Stepwise substitutions in a minibinder against a Clostridium EF-hand domain-containing protein

Target, an EF-hand domain-containing protein from Clostridium: MVAFKKMWDDVSIILSNDEFKDIQIIEKYKSGFVVMDENKTHFVTKDDFVDFWCNMLCFNKVEKDQILNNEKSGLKYVYEIIKTLPYINENEGILKLTE

Starting minibinder, 71 residues: GPEERRAFNAALPELKALVKKLKKGLDLRTQKGRNIQKIIDFFEEYFKGGDLTLIMVKIFIRSLTQLANAN

Predicted starting complex, target first:
């Protein structure tokens, strides 16, 4: 099982490499970053990643549709970032940890 | 701020009490019990490291409560 610290460190590396094609990150802070999406800005925080990871640990999966109703949550951007990790599998809008 | 610190000091004992209660009844043979243990480990890592925030405390309380009430 992957600990949150490893996941967070891996995400930090991914964000530093500017490898996201689906998300435009325009500003980075120690505790979060700013996403530009359809000419609107959204603040995504480390706490949003904690929230996401707790859902993963609670249900052994995270469903994209269940997180999309939270308009002010950064969870949809967390989803798009986390799905790029080598130990995460996406199938039909559901993320699971690889065994 | 002072308000966030006061809220943290009120919420942290609630989370600690919940963790203690859940550990007492923990059954690692079940997926529910294993998931509860995973959330507890996550909380304790941040608590030991001194990096725990008020928002994290609220998330951990919500997550453990959801798991405890699940079938």
């Amino acid at each position: 099982m992957v600990a949150f610290k490893k996941m967070w460190d891996d995400v930090s590396i991914i964000l530093s490499n500017d490898e996201f094609k689906d998300i435009q990150i325009i500003e980075k802070y120690k505790s979060g970053f700013v996403v530009m999406d359809e000419n609107k800005t959204h603040f995504v925080t480390k706490d949003d990643f904690v929230d996401f990871w707790c859902n993963m640990l609670c249900f052994n999966k995270v469903e994209k549709d269940q997180i999309l109703n939270n308009e002010k949550s950064g969870l949809k951007y967390v989803y798009e970032i986390i799905k790029t990790l080598p130990y995460i599998n996406e199938n039909e809008g559901i993320l699971k940890l690889t065994e | 701020g002072p308000e966030e610190r006061r809220a943290f000091n009120a919420a942290l004992p609630e989370l600690k009490a919940l963790v203690k209660k859940l550990k007492k009844g923990l059954d690692l043979r079940t997926q529910k019990g294993r998931n509860i243990q995973k959330i507890i480990d996550f909380f304790e890592e941040y608590f030991k490291g001194g990096d725990l925030t008020l928002i994290m405390v609220k998330i951990f309380i919500r997550s453990l409560t959801q798991l405890a009430n699940a079938n």

The site was a largely helical patch of the target, with a nonpolar surface formed by Phe4, Val50, Trp53, Cys54, Leu57 and Cys58 beside the charged Lys46, Asp47 and Asp51. The binder faced it with its second and third helices.

All structures and binding changes described here were computed predictions, not experimental observations. Each step made one substitution in the baseline, meaning the best design up to that point, and was judged against it.

1. Arginine in place of Lys58 produced no real departure from the baseline in predicted affinity. Neither side chain made a steady contact with the target from this position on binder helix 3, so the exchange of one positive residue for another had little to act on. Lysine stayed.

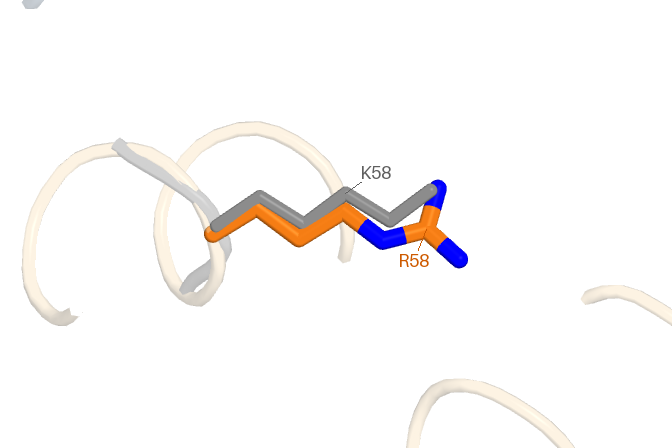
Arginine in place of binder Lys58, with the old side chain gray and the new one orange; target residues, blue in these close-ups, were too distant to draw here. Here and below, any dashes link polar atoms that lie close in one sampled model; the text goes by what most predictions agree on, which may be fewer bonds.

2. With leucine in place of Ser63, the binder was predicted to hold the target far more loosely. The serine, on helix 3, had only grazed target Cys54 and Cys58, and the leucine variant could not be placed reliably on the target. A plausible inference was that the space suited a small side chain and leucine crowded it. Serine was kept.

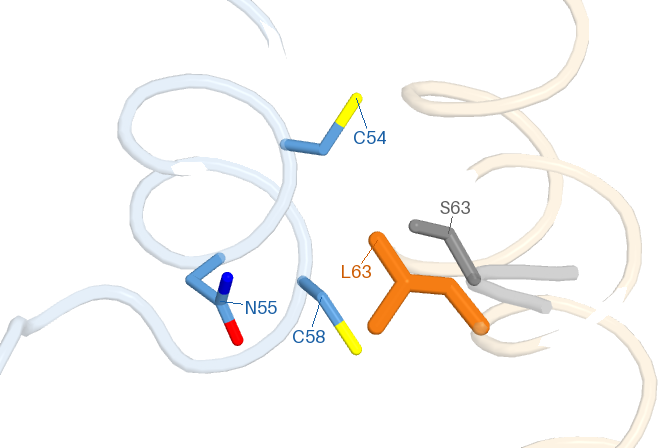
Leucine in place of binder Ser63, with target Cys54, Asn55 and Cys58.

3. According to the model, methionine in place of Gln66 likely enhanced binding. The glutamine on helix 3 had scarcely reached target Phe59, whereas methionine settled against it. A flexible, nonpolar thioether is a good partner for an aromatic ring, which probably explained the gain. This variant became the baseline.

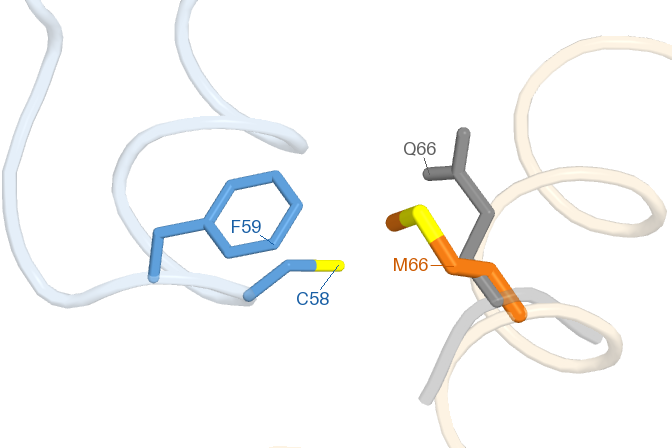
Methionine in place of binder Gln66, with target Cys58 and Phe59.

4. When valine was put in place of Ile39, modelled binding strengthened. Isoleucine on helix 2 had rested against target Cys54, Leu57 and Cys58, while valine, one carbon smaller, only brushed the latter two. Elsewhere, binder Met56 gained contact with target Asp47. Less bulk may have let the helices seat more comfortably, despite the lighter local packing. Valine was carried forward.

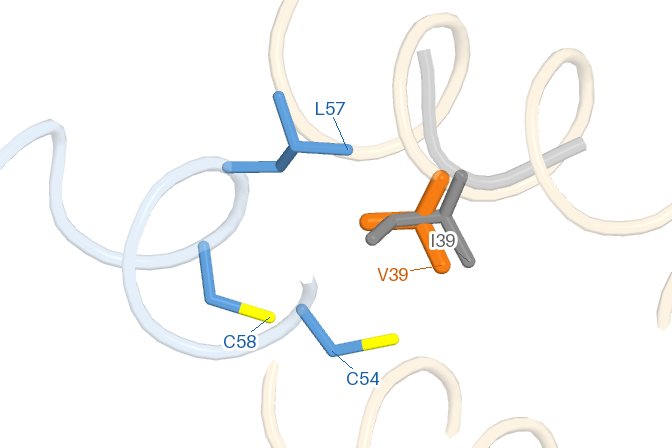
Valine in place of binder Ile39, with target Cys54, Leu57 and Cys58.

5. Leucine in place of Asn35 sharply lowered predicted affinity. The asparagine, on helix 2, had formed a hydrogen bond to the backbone of target Cys58. Leucine is similar in size but its side chain cannot make that bond, which may be why no dependable bound arrangement emerged. The baseline stood.

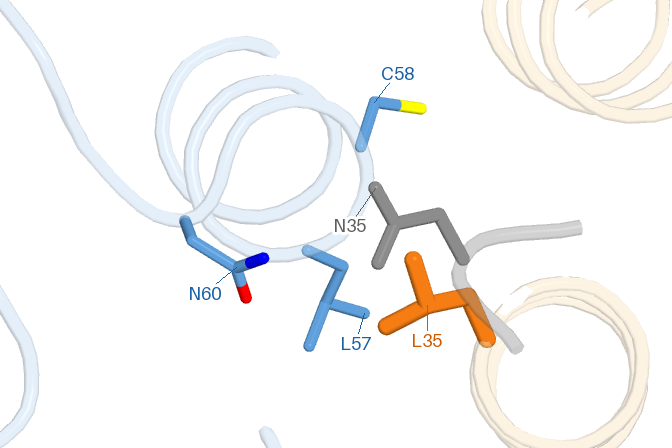
Leucine in place of binder Asn35, with target Leu57, Cys58 and Asn60.

6. For threonine in place of Ile55, computed affinity was about level with the baseline. Both residues lay against target Asp47 from binder helix 3. Threonine shares isoleucine's branching near the backbone, which apparently sufficed for the contact, and its hydroxyl brought no evident benefit. Isoleucine was retained.

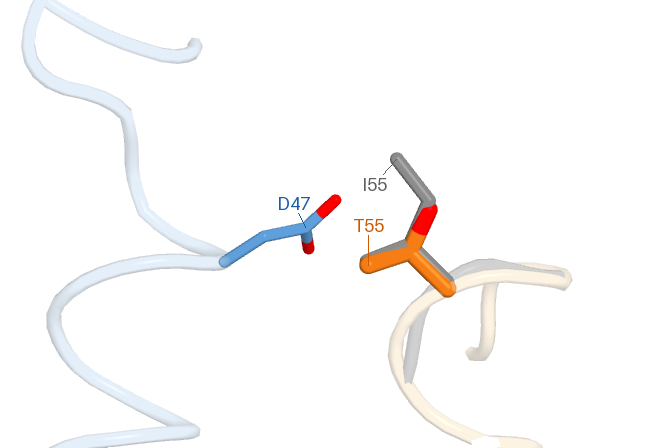
Threonine in place of binder Ile55, with target Asp47.

7. With methionine in place of Asn35, the binder was expected to bind much more loosely. Methionine made only glancing contact with target Leu57, Cys58 and Asn60, where asparagine had bonded to the Cys58 backbone. Both a branched and a flexible nonpolar residue had now fared poorly, pointing to the missing hydrogen bond as the likely cause. Asparagine stayed.

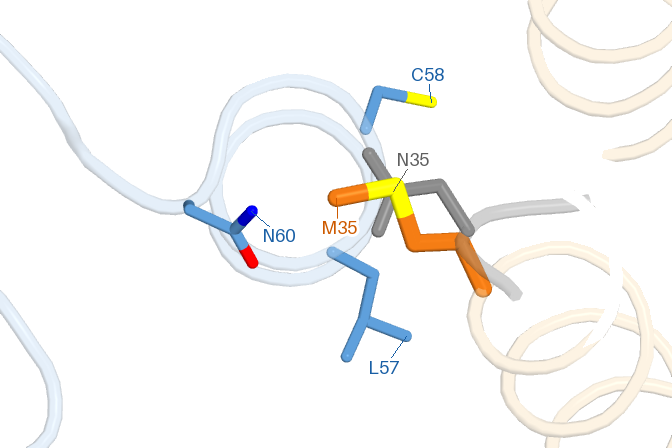
Methionine in place of binder Asn35, with target Leu57, Cys58 and Asn60.

8. The model indicated that serine in place of Met56 likely improved binding. Methionine on helix 3 had pressed against target Asp47 and Val50, which serine only skimmed. Meanwhile, Asp51 in a binder loop gained a salt bridge to target Lys46 and binder Phe60 gained packing against target Val50, although binder Tyr46 lost a hydrogen bond to that lysine. A small polar residue may have suited this charged edge and given its neighbours room to engage. The variant became the baseline.

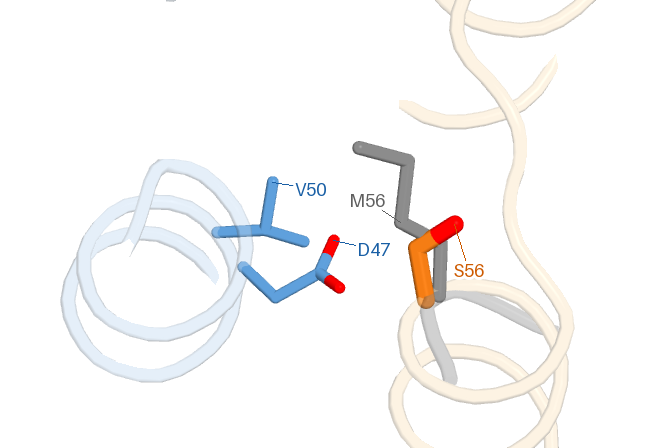
Serine in place of binder Met56, with target Asp47 and Val50.

9. When methionine went in place of Tyr46, predicted binding remained essentially unchanged. The tyrosine on helix 2 had covered target Phe4, Lys46 and Val50, of which methionine kept only Val50. Binder Glu45, however, gained a hydrogen bond to the backbone of target Lys5, and binder Thr53 gained packing against target Asp47, perhaps offsetting the loss. Tyrosine remained.

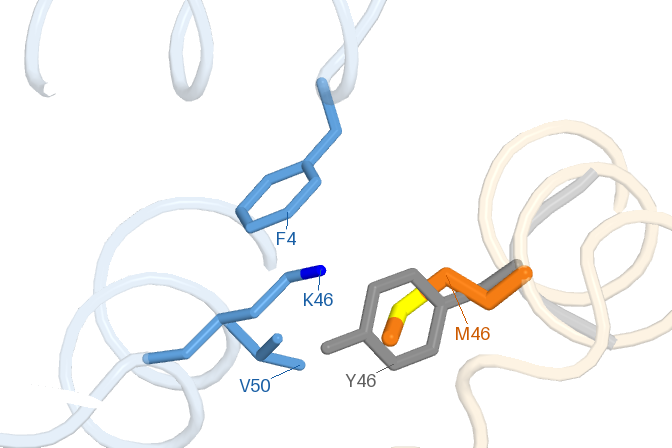
Methionine in place of binder Tyr46, with target Phe4, Lys46 and Val50.

10. Histidine in place of Leu67 lowered computed affinity. Both residues met target Cys58 from helix 3, but the surrounding contacts changed. Binder Ile59 traded target Cys54 for Asp47, and binder Met66 lost its packing against target Cys58 as binder Asn35 gained some. The more polar ring probably fitted this nonpolar patch less well than leucine, which was kept.

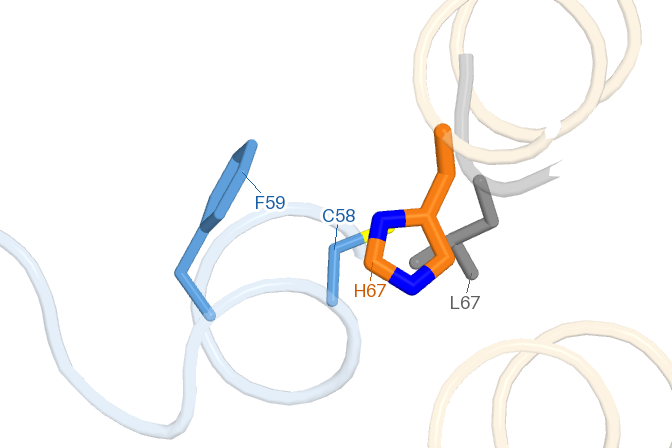
Histidine in place of binder Leu67, with target Cys58 and Phe59.

11. Histidine in place of Phe42 brought a steep predicted decline from the baseline. From helix 2, phenylalanine had spanned target Phe4, Val50, Trp53, Cys54 and Leu57. Histidine lost Val50 and Cys54, and binder Ile59 also came away from target Val50. Aromatic character alone seemed insufficient when the ring was smaller and more polar. The substitution was dropped.

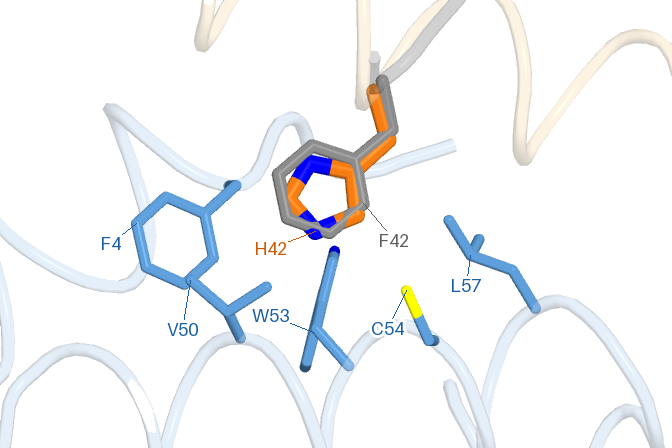
Histidine in place of binder Phe42, with target Phe4, Val50, Trp53, Cys54 and Leu57.

12. With asparagine in place of Phe42, the modelled binder held the target far more weakly. Of the ring's former partners, only target Leu57 remained. The binder shifted, its Asn35 losing the bond to the target Cys58 backbone and its Lys38 leaving target Met1 and Leu57. Together with the histidine result, this suggested that a large hydrophobic side chain here anchored the interface. Phenylalanine stayed.

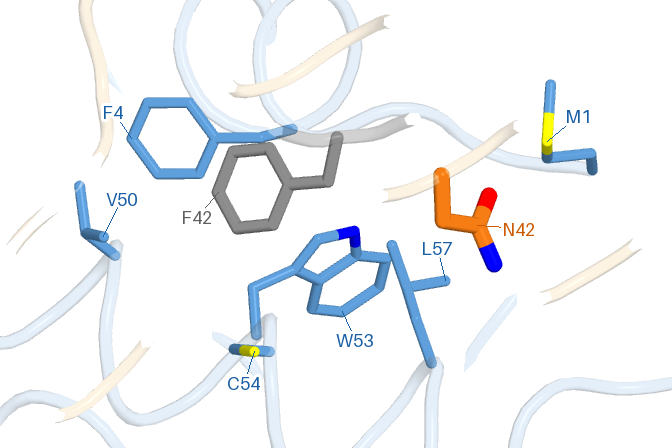
Asparagine in place of binder Phe42, with target Met1, Phe4, Val50, Trp53, Cys54 and Leu57.

13. By the model's account, leucine in place of Tyr46 likely had little effect on binding. Leucine kept target Phe4 and Val50 but not Lys46. Binder Glu45 and Thr53 gained the same contacts as in step 9, and binder Val39 drew closer to target Leu57. The tyrosine ring thus appeared replaceable by other sizeable nonpolar groups, though the baseline retained it.

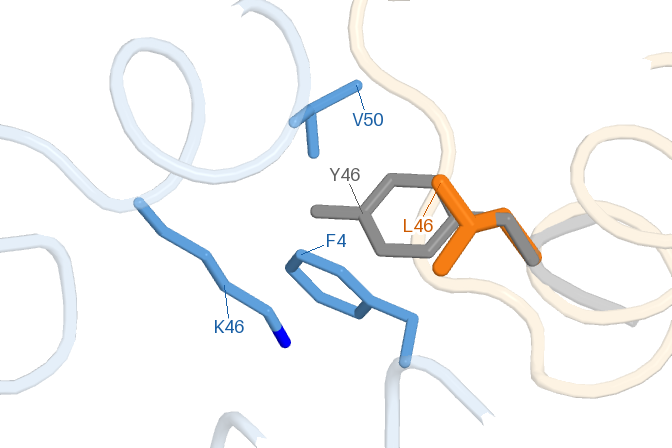
Leucine in place of binder Tyr46, with target Phe4, Lys46 and Val50.

14. When glutamate was put in place of the binder's Asp51, expected binding held about steady. Either acid formed the salt bridge to target Lys46. The binder loop and the flexible lysine presumably accommodated the extra methylene. Aspartate was kept.

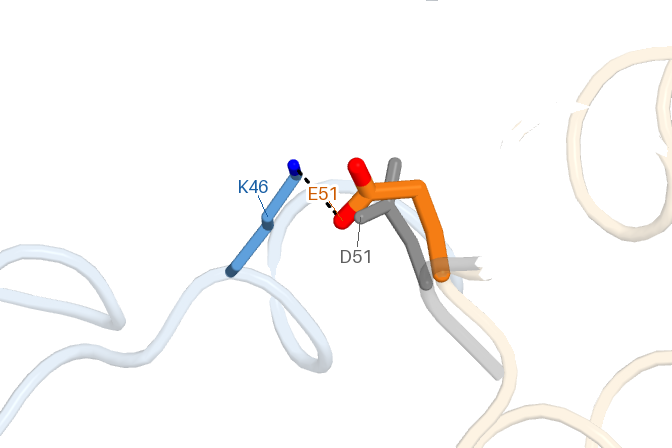
Glutamate in place of binder Asp51, with target Lys46.

15. Lysine in place of Glu45 greatly reduced predicted affinity. The glutamate on helix 2 had lightly touched target Ala3 and Lys5, while lysine found no steady partner. The binder moved: its Phe42 left target Phe4 and Val50 for Met1, Val2 and Ala3, and its Lys38 lost target Leu57. Repulsion from target Lys5 may have driven the shift, which would explain how so light a contact could matter. Glutamate stayed.

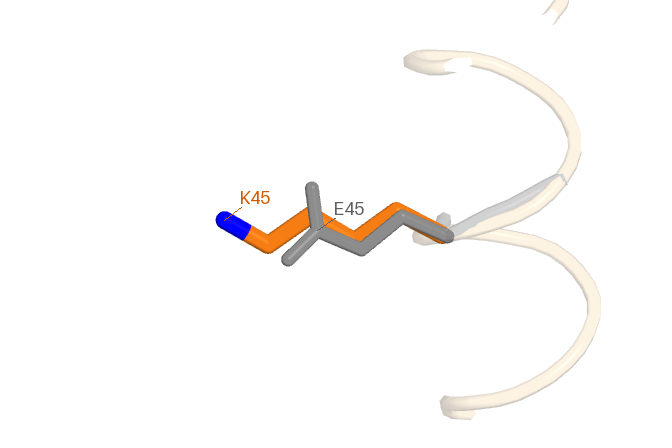
Lysine in place of binder Glu45, with the old binder overlaid on the new pose and no target residue near enough to draw.

16. For phenylalanine in place of Val39, the prediction was a decline from the baseline. Valine had only brushed target Leu57 and Cys58, while the ring sat firmly against Cys54 and Cys58. Yet binder Asn35 lost its hydrogen bond to the target backbone, and binder Lys38 and Ile59 lost target Leu57 and Val50, respectively. As step 4 had suggested, bulk here seemed to come at the neighbours' expense. Valine was retained.

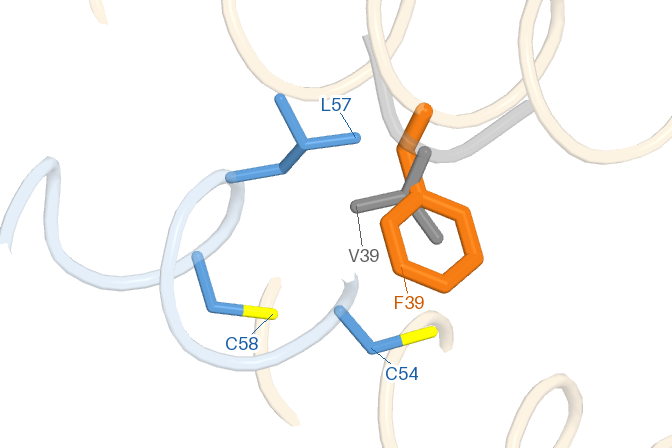
Phenylalanine in place of binder Val39, with target Cys54, Leu57 and Cys58.

17. With threonine in place of Ile55, this time next to Ser56, the binder was predicted to bind much like the baseline. Contact with target Asp47 again persisted, so shrinking the adjacent residue had apparently left this position just as tolerant. Isoleucine stayed.

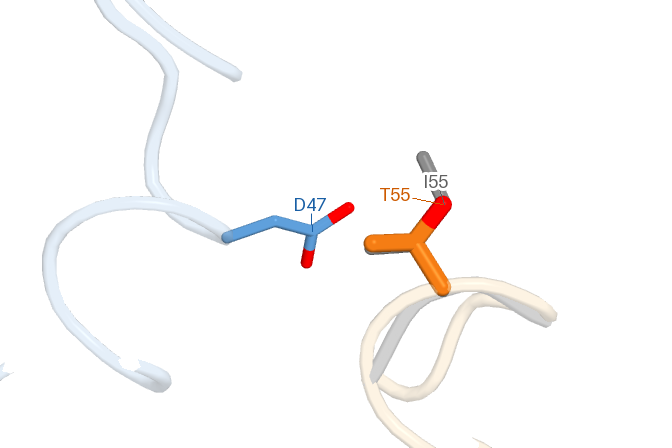
Threonine in place of binder Ile55, shown with target Asp47.

The best design overall was the baseline reached in step 8, with valine in place of Ile39, serine in place of Met56 and methionine in place of Gln66. Its predicted binding was far better than that of the starting design, and its interface was modelled with confidence.

Final sequence: GPEERRAFNAALPELKALVKKLKKGLDLRTQKGRNIQKVIDFFEEYFKGGDLTLISVKIFIRSLTMLANAN

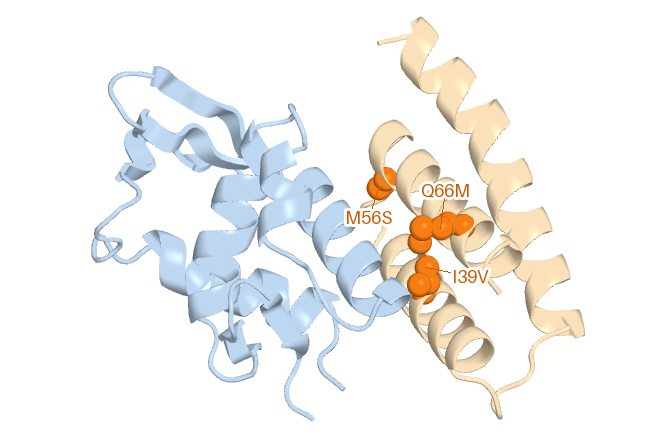
The whole final complex, with the target pale blue, the binder pale orange and the side chains that differ from the start as orange spheres.

Against this target, the predictions favored a large hydrophobic ring at binder position 42, facing target Phe4, Val50, Trp53, Cys54 and Leu57, and asparagine at binder position 35 to bond with the target Cys58 backbone. They also favored nonpolar residues at binder positions 66 and 67, methionine and leucine, over target Cys58 and Phe59. Binder Lys38, Ile59 and Phe60 supplied further packing but were never varied. At the charged edge, either acid at binder position 51 paired with target Lys46.

Small side chains were preferred at binder positions 39, 56 and 63, namely valine, serine and serine. There was more freedom at binder position 46 (tyrosine, methionine or leucine), 55 (isoleucine or threonine) and 58 (lysine or arginine). The binder substitutions that the predictions argued against were smaller polar residues at 42, nonpolar residues at 35, histidine at 67, a reversal of the negative charge at 45, and added bulk at 39 or 63.